Designing a minibinder against TusD

The target was the sulfurtransferase complex subunit TusD, from an unclassified Methylomonas.

Target sequence: MKYAIQVNAAPYASNAGLVAHRFILAALRENHRIAQVFFYREGIQHAFRHALPPDDETNLNAMWPQLAREFGIDLVVCISAAQRRGLLCEDEARRQGLADNQLADGFRIAGLGQWLEASLKADRCLVFG

Starting binder sequence: GYEKAMKLFDEMLLRFMDRMSPEQRRAAAKVLKYFRKNPKAAERFISIFMQFINDDDDDDGEDSKARIFIQFILAAANVADDDDQ

All structures and changes in binding were computational predictions, and none was confirmed by measurement.

1. The first mutant changed the binder's Gln71 to Met. The glutamine, in helix 4, lay against the target's Leu112 and Gly113 and hydrogen-bonded to their backbone. The substitution was predicted to be tolerated. Methionine kept the packing without the hydrogen bonds, so nonpolar contact may have partly compensated. The starting sequence remained the working design.

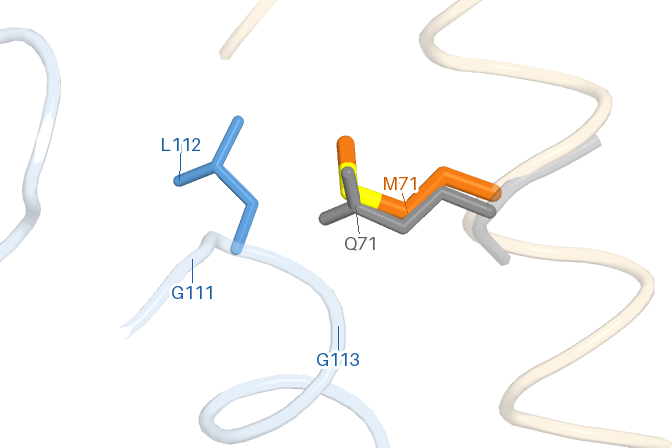
Gln71 to Met beside the target's Gly111, Leu112 and Gly113, with the old side chain gray, the new one orange and target residues blue. These views use one predicted model apiece and draw its polar contacts as dashes; some don't hold up in repeat predictions, and the text doesn't count them.

2. Binder Asp59, a loop residue with no steady target contact, was changed to Gly, together with Gln71 to Glu. Predicted binding was stronger, and both substitutions entered the working design. Glu71 kept the backbone hydrogen bonds and reached the target's Gly111, while binder Asp56 and Asp57 gained contacts. A carboxylate may suit the backbone NH groups that begin this target helix, or glycine may have relaxed the binder's loop; neither was tested alone.

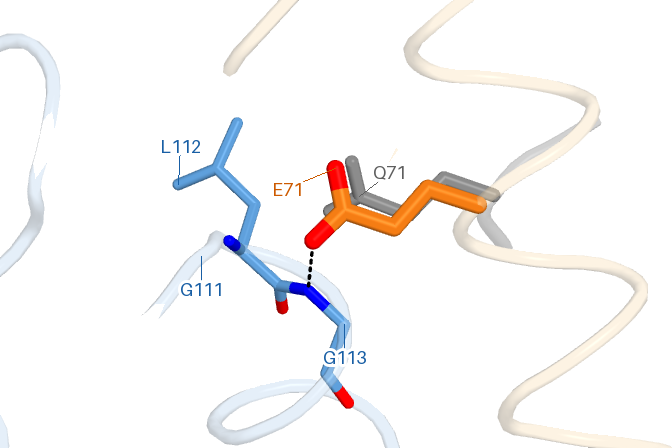
Gln71 to Glu beside the target's Gly111, Leu112 and Gly113.

3. In binder helix 4, Ala75 rested on the target's Gly113. Changing Ala75 to Trp was predicted to be severely damaging, and the mutant was dropped. No reliable bound structure emerged, so its contacts were unknown. Probably the indole ring could not fit where the helices approached so closely.

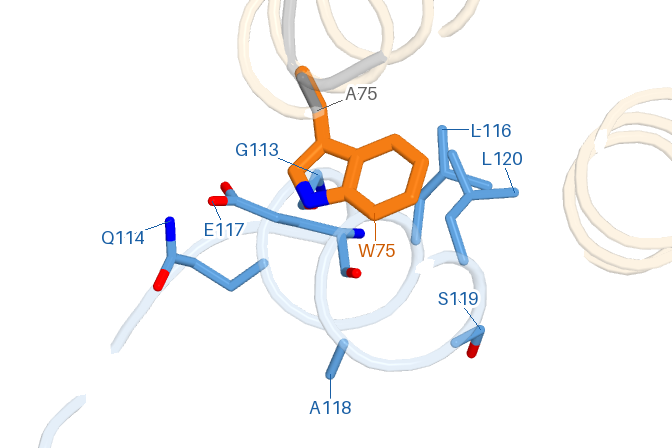
Ala75 to Trp, overlaid on the earlier design's pose, near the target's Gly113, Leu116 and Glu117.

4. This mutant combined Phe52 to Leu with Asp55 to Glu. Phe52, in binder helix 3, nestled against the target's Tyr40, Leu112 and Trp115; Asp55, in the following loop, hydrogen-bonded to Tyr40 and formed a salt bridge with Arg41. Predicted binding was much weaker, and neither substitution was kept. Leucine fell short of Trp115, and glutamate held Arg41 but left Tyr40. Either loss could have mattered.

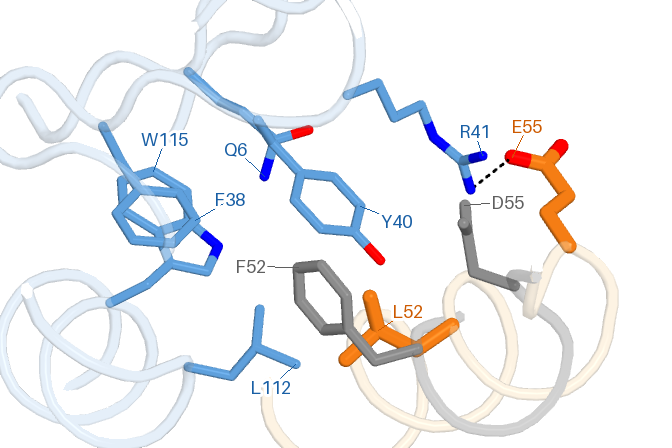
Phe52 to Leu and Asp55 to Glu among the target's Tyr40, Arg41, Leu112 and Trp115.

5. Binder Asp55 to Trp was paired with Asn78 to Trp. The aspartate engaged the target's Tyr40 and Arg41, whereas the helix 4 asparagine only grazed Glu117. The pair was predicted to be highly damaging and was discarded. Trp78 gained packing and a hydrogen bond with Glu117, and Trp55 lay against Tyr40 and Arg41. The added surface apparently could not replace the aspartate's polar bonds, though the two effects were not separated.

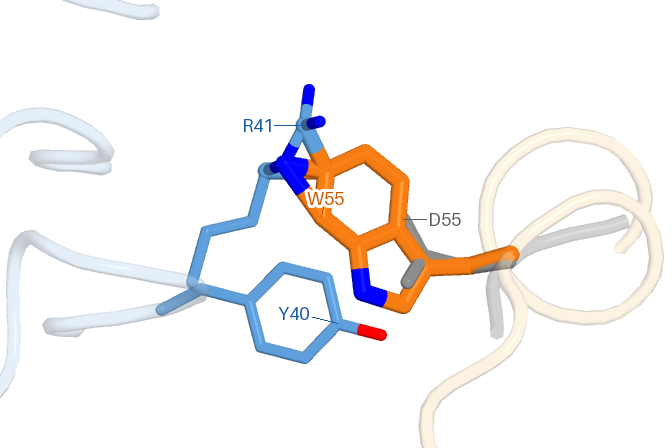
Asp55 to Trp beside the target's Tyr40 and Arg41.

6. Next, binder Asp55 to Glu was made alone, again at the contact with the target's Tyr40 and Arg41. Predicted binding was weaker, so aspartate stayed. Glutamate preserved the salt bridge but lost Tyr40, and binder Asp57 also lost packing. One extra methylene apparently misplaced the carboxylate. The larger decline in mutant 4 suggested that Phe52 to Leu had carried its own cost.

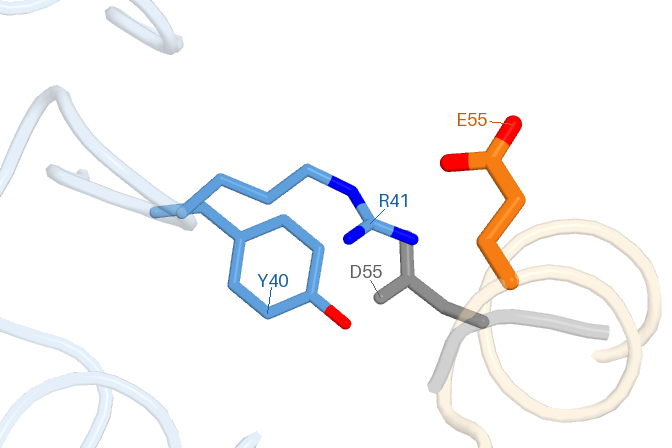
Asp55 to Glu beside the target's Tyr40 and Arg41.

7. In the same binder loop, Asp58 hydrogen-bonded to the target's Tyr40 and Ser80. Changing Asp58 to Asn was predicted to be advantageous, and it joined the working design. Asparagine kept both hydrogen bonds and added contact with the target's Leu112. A neutral amide was probably easier to bury beside leucine, and may have eased repulsion within this acidic loop.

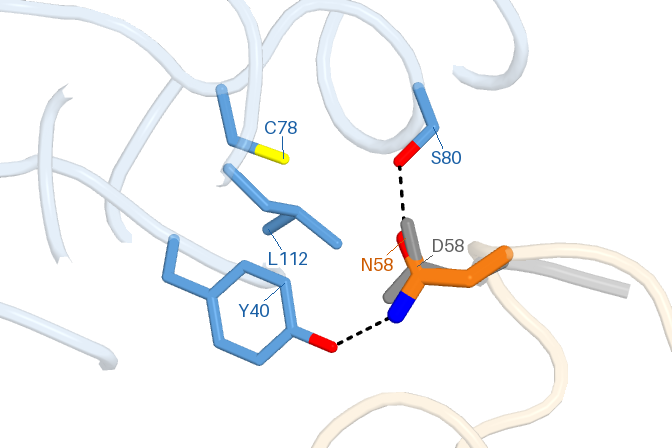
Asp58 to Asn near the target's Tyr40, Ser80 and Leu112.

8. Binder Asn78 to Lys replaced a residue that merely brushed the target's Glu117. Predicted binding was essentially unchanged, and the working design kept asparagine. Lysine did pack against Glu117 and form a salt bridge with it. Such pairs can yield little, since both charges give up favorable interactions with water.

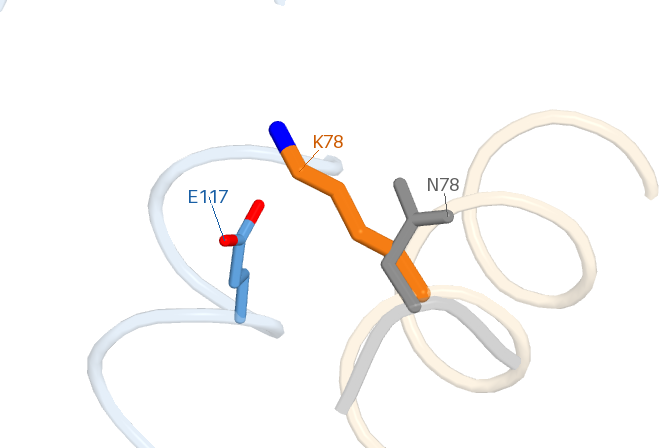
Asn78 to Lys beside the target's Glu117.

9. Arg44, in binder helix 3, hydrogen-bonded to the backbone of the target's Ser119, Ala122 and Asp123. Arg44 to Val was predicted to be tolerated, but was not adopted. Valine gave up those bonds and leaned on the target's Leu120 instead. Either the new hydrophobic contact compensated, or the bonds had contributed little.

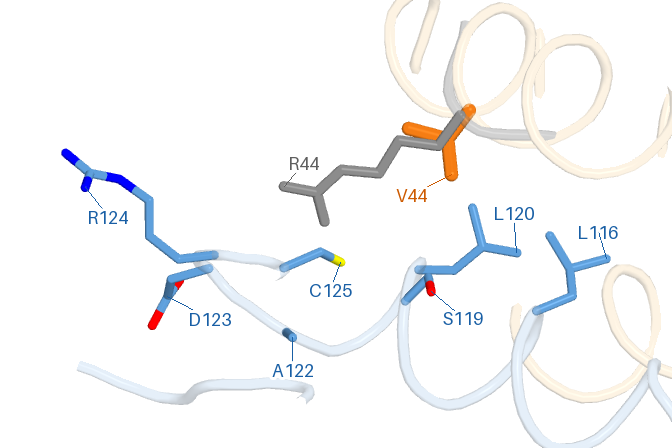
Arg44 to Val near the target's Ser119, Leu120, Ala122 and Asp123.

10. Binder Asp55 to Leu put a similarly sized nonpolar side chain at the contact with the target's Tyr40 and Arg41. Predicted binding became far weaker, and the mutant was set aside. Leucine still touched Tyr40 but made neither the hydrogen bond nor the salt bridge. With the glutamate result, this implied that both charge and length mattered.

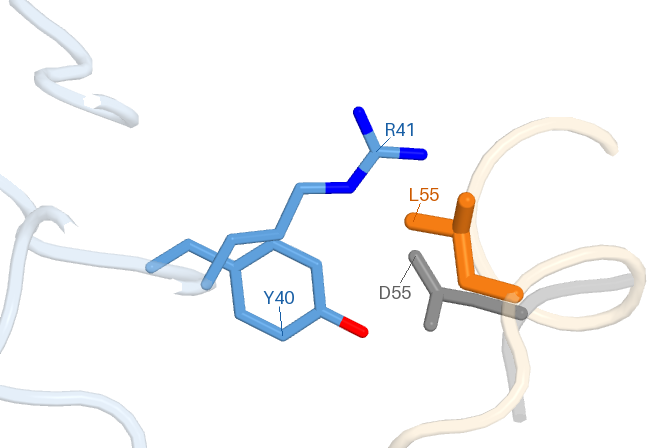
Asp55 to Leu beside the target's Tyr40 and Arg41.

11. Phe45 to Ile was combined with Glu71 to Thr. Phe45, in binder helix 3, sat on the target's Leu116, and Glu71 bonded to the backbone of Leu112 and Gly113. Together they were predicted to be strongly damaging and were not retained. Isoleucine contacted Leu120 instead, threonine scarcely reached the target, and binder Phe72 lost packing on Leu112 and Gly113. The shorter, branched side chains may both have fitted poorly.

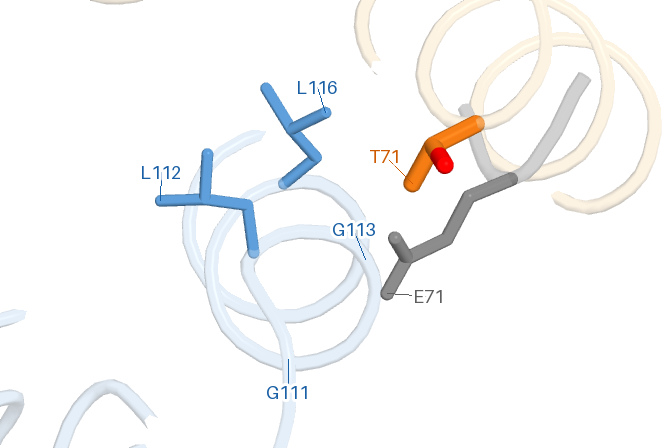
Glu71 to Thr near the target's Gly111, Leu112, Gly113 and Leu116.

12. This mutant carried Glu71 to Arg and Val79 to Arg, both in binder helix 4. Glu71 held the backbone of the target's Leu112 and Gly113, while Val79 touched Glu117, Leu120 and Lys121. Predicted binding was much weaker, leaving the working design unchanged. Arg71 found no stable partner, Arg79 lost Glu117, and binder Asp82 lost its salt bridge with Lys121. Positive charge plausibly suited neither the start of a helix nor the neighborhood of a lysine, but their shares were unresolved.

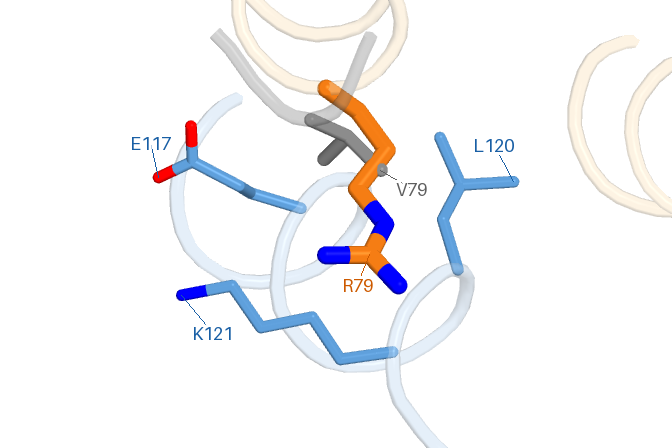
Val79 to Arg near the target's Glu117, Leu120 and Lys121.

13. Binder Arg44 to Leu and Glu71 to Leu replaced two residues that hydrogen-bonded to the target's backbone, around Ala122 and Leu112 respectively. The combination was predicted to be very damaging and was rejected. Leu44 lay against Ser119 and Leu120, and Leu71 against Leu112 and Gly113, without those bonds. Since position 44 had tolerated valine, losing Glu71 was the likelier cause, although this was not isolated.

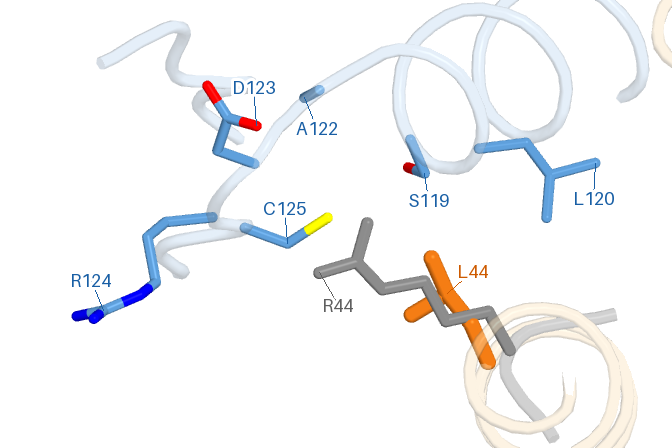
Arg44 to Leu near the target's Ser119, Leu120, Ala122 and Asp123.

14. Two binder acids were lengthened, Asp57 to Glu and Asp82 to Glu. Asp57, in the loop, touched the target's Ser80 and Ala81 and formed salt bridges with Arg84 and Arg85; Asp82, in helix 4, paired with Lys121 near the like-charged Glu117. Predicted binding was stronger, and both were carried into the working design. Glu57 kept its salt bridges and now lay against Tyr40 and Arg41, while binder Asp56 gained a salt bridge with Arg41. Glu82 kept the same partners, which pointed to the loop as the source of the gain without proving it.

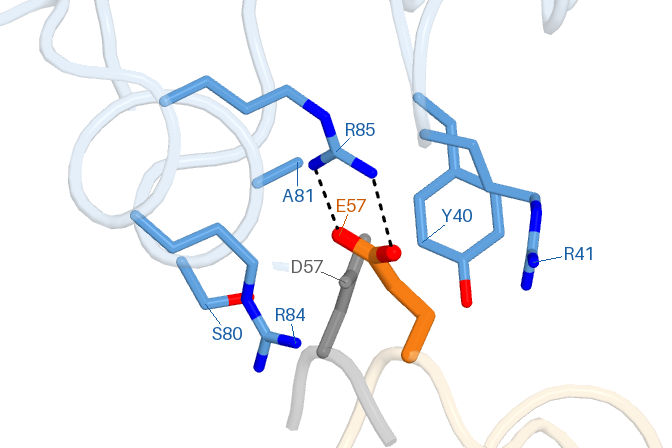
Asp57 to Glu among the target's Tyr40, Arg41, Arg84 and Arg85.

15. Binder Phe52 to Tyr came with Glu71 to Gln. The phenylalanine sat among the target's Tyr40, Leu112 and Trp115, and the glutamate fitted against Gly111 through Gly113. Predicted binding turned out far weaker, so neither was adopted. Tyrosine kept the packing and added hydrogen bonds to Gln6 and Trp115; glutamine kept the backbone bonds but lost its packing. Burying a hydroxyl or removing the charge may have been costly, but the contacts alone did not explain so large a decline.

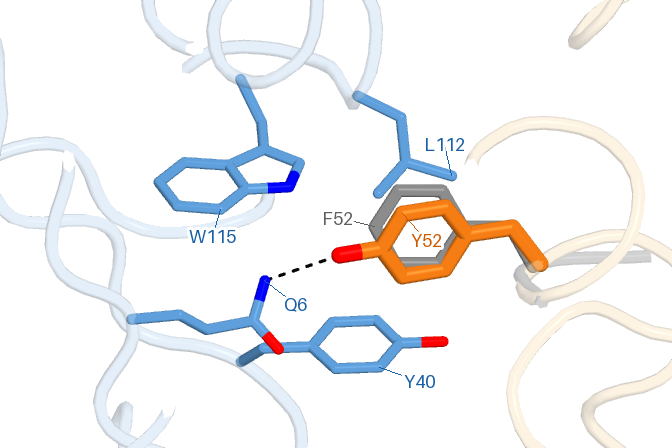
Phe52 to Tyr among the target's Gln6, Tyr40, Leu112 and Trp115.

16. Binder Glu71 to Tyr was tested alone, at the contact with the target's Gly111, Leu112 and Gly113. It was predicted to be severely damaging, and glutamate remained. Tyrosine made only glancing contact with Gly113 and lost the backbone hydrogen bonds. Its rigid ring probably could not settle where slender glutamate, glutamine and methionine had fitted.

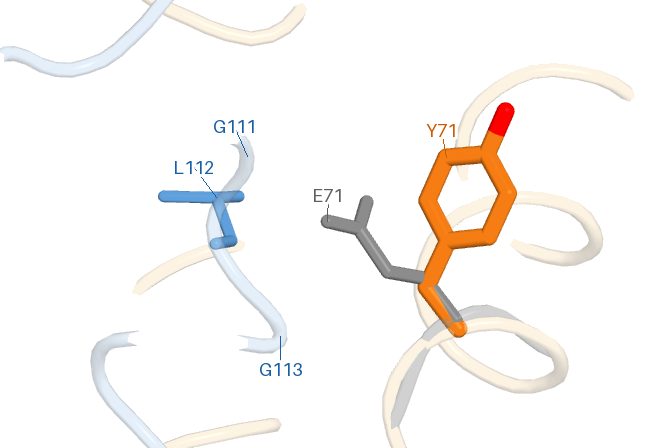
Glu71 to Tyr beside the target's Gly111, Leu112 and Gly113.

17. Binder Glu57 to Ala was combined with Ala76 to Gly. Glu57 touched the target's Tyr40 and Arg41 and paired with Arg84 and Arg85; Ala76, in helix 4, lightly met Leu116 and Leu120. Predicted binding was much weaker, and both were discarded. Ala57 retained only a backbone hydrogen bond to Arg84, and binder Asp56 lost its salt bridge with Arg41. The lost charge pairs were a likely cause, though glycine may also have loosened the helix.

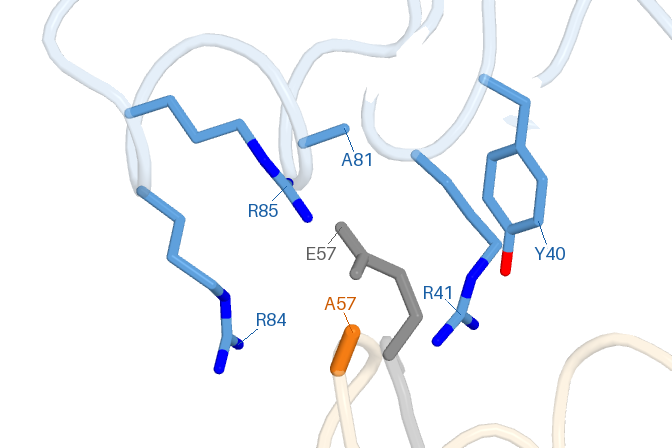
Glu57 to Ala near the target's Tyr40, Arg41, Arg84 and Arg85.

The best design was mutant 14, carrying Asp57 to Glu, Asp58 to Asn, Asp59 to Gly, Gln71 to Glu and Asp82 to Glu. Its predicted binding was much stronger than that of the starting binder, and its interface was modelled with confidence.

Final binder sequence: GYEKAMKLFDEMLLRFMDRMSPEQRRAAAKVLKYFRKNPKAAERFISIFMQFINDDENGDGEDSKARIFIEFILAAANVADEDDQ

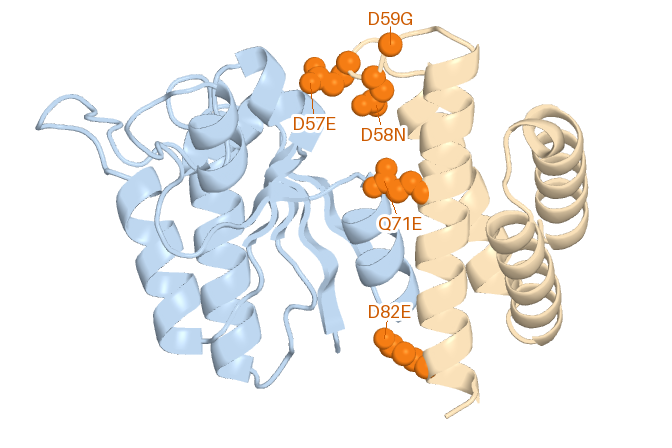
The final complex, with the target pale blue, the binder pale orange and side chains that differ from the start as orange spheres.

The predictions favored an acidic binder loop facing the target's Arg41, Arg84 and Arg85. Binder position 55 needed aspartate, which engaged both Tyr40 and Arg41. Glutamate suited position 57, and neutral asparagine was preferred at 58.

The target's hydrophobic patch of Leu112, Trp115, Leu116 and Leu120 was covered by binder Phe45, Phe52, Ile68, Phe72 and Val79, although the evidence for individual residues was indirect. The predictions also favored glutamate at binder position 71, against the backbone of the target's Leu112 and Gly113, and a small residue at 75. Positions 44 and 78 each tolerated a change of chemistry without predicted benefit.

The changes to avoid were bulky rings at binder positions 71 and 75, a longer or uncharged side chain at 55, and probably loss of the charge at 57 or the phenylalanine at 52. An added hydrogen bond or salt bridge did not by itself ensure stronger predicted binding.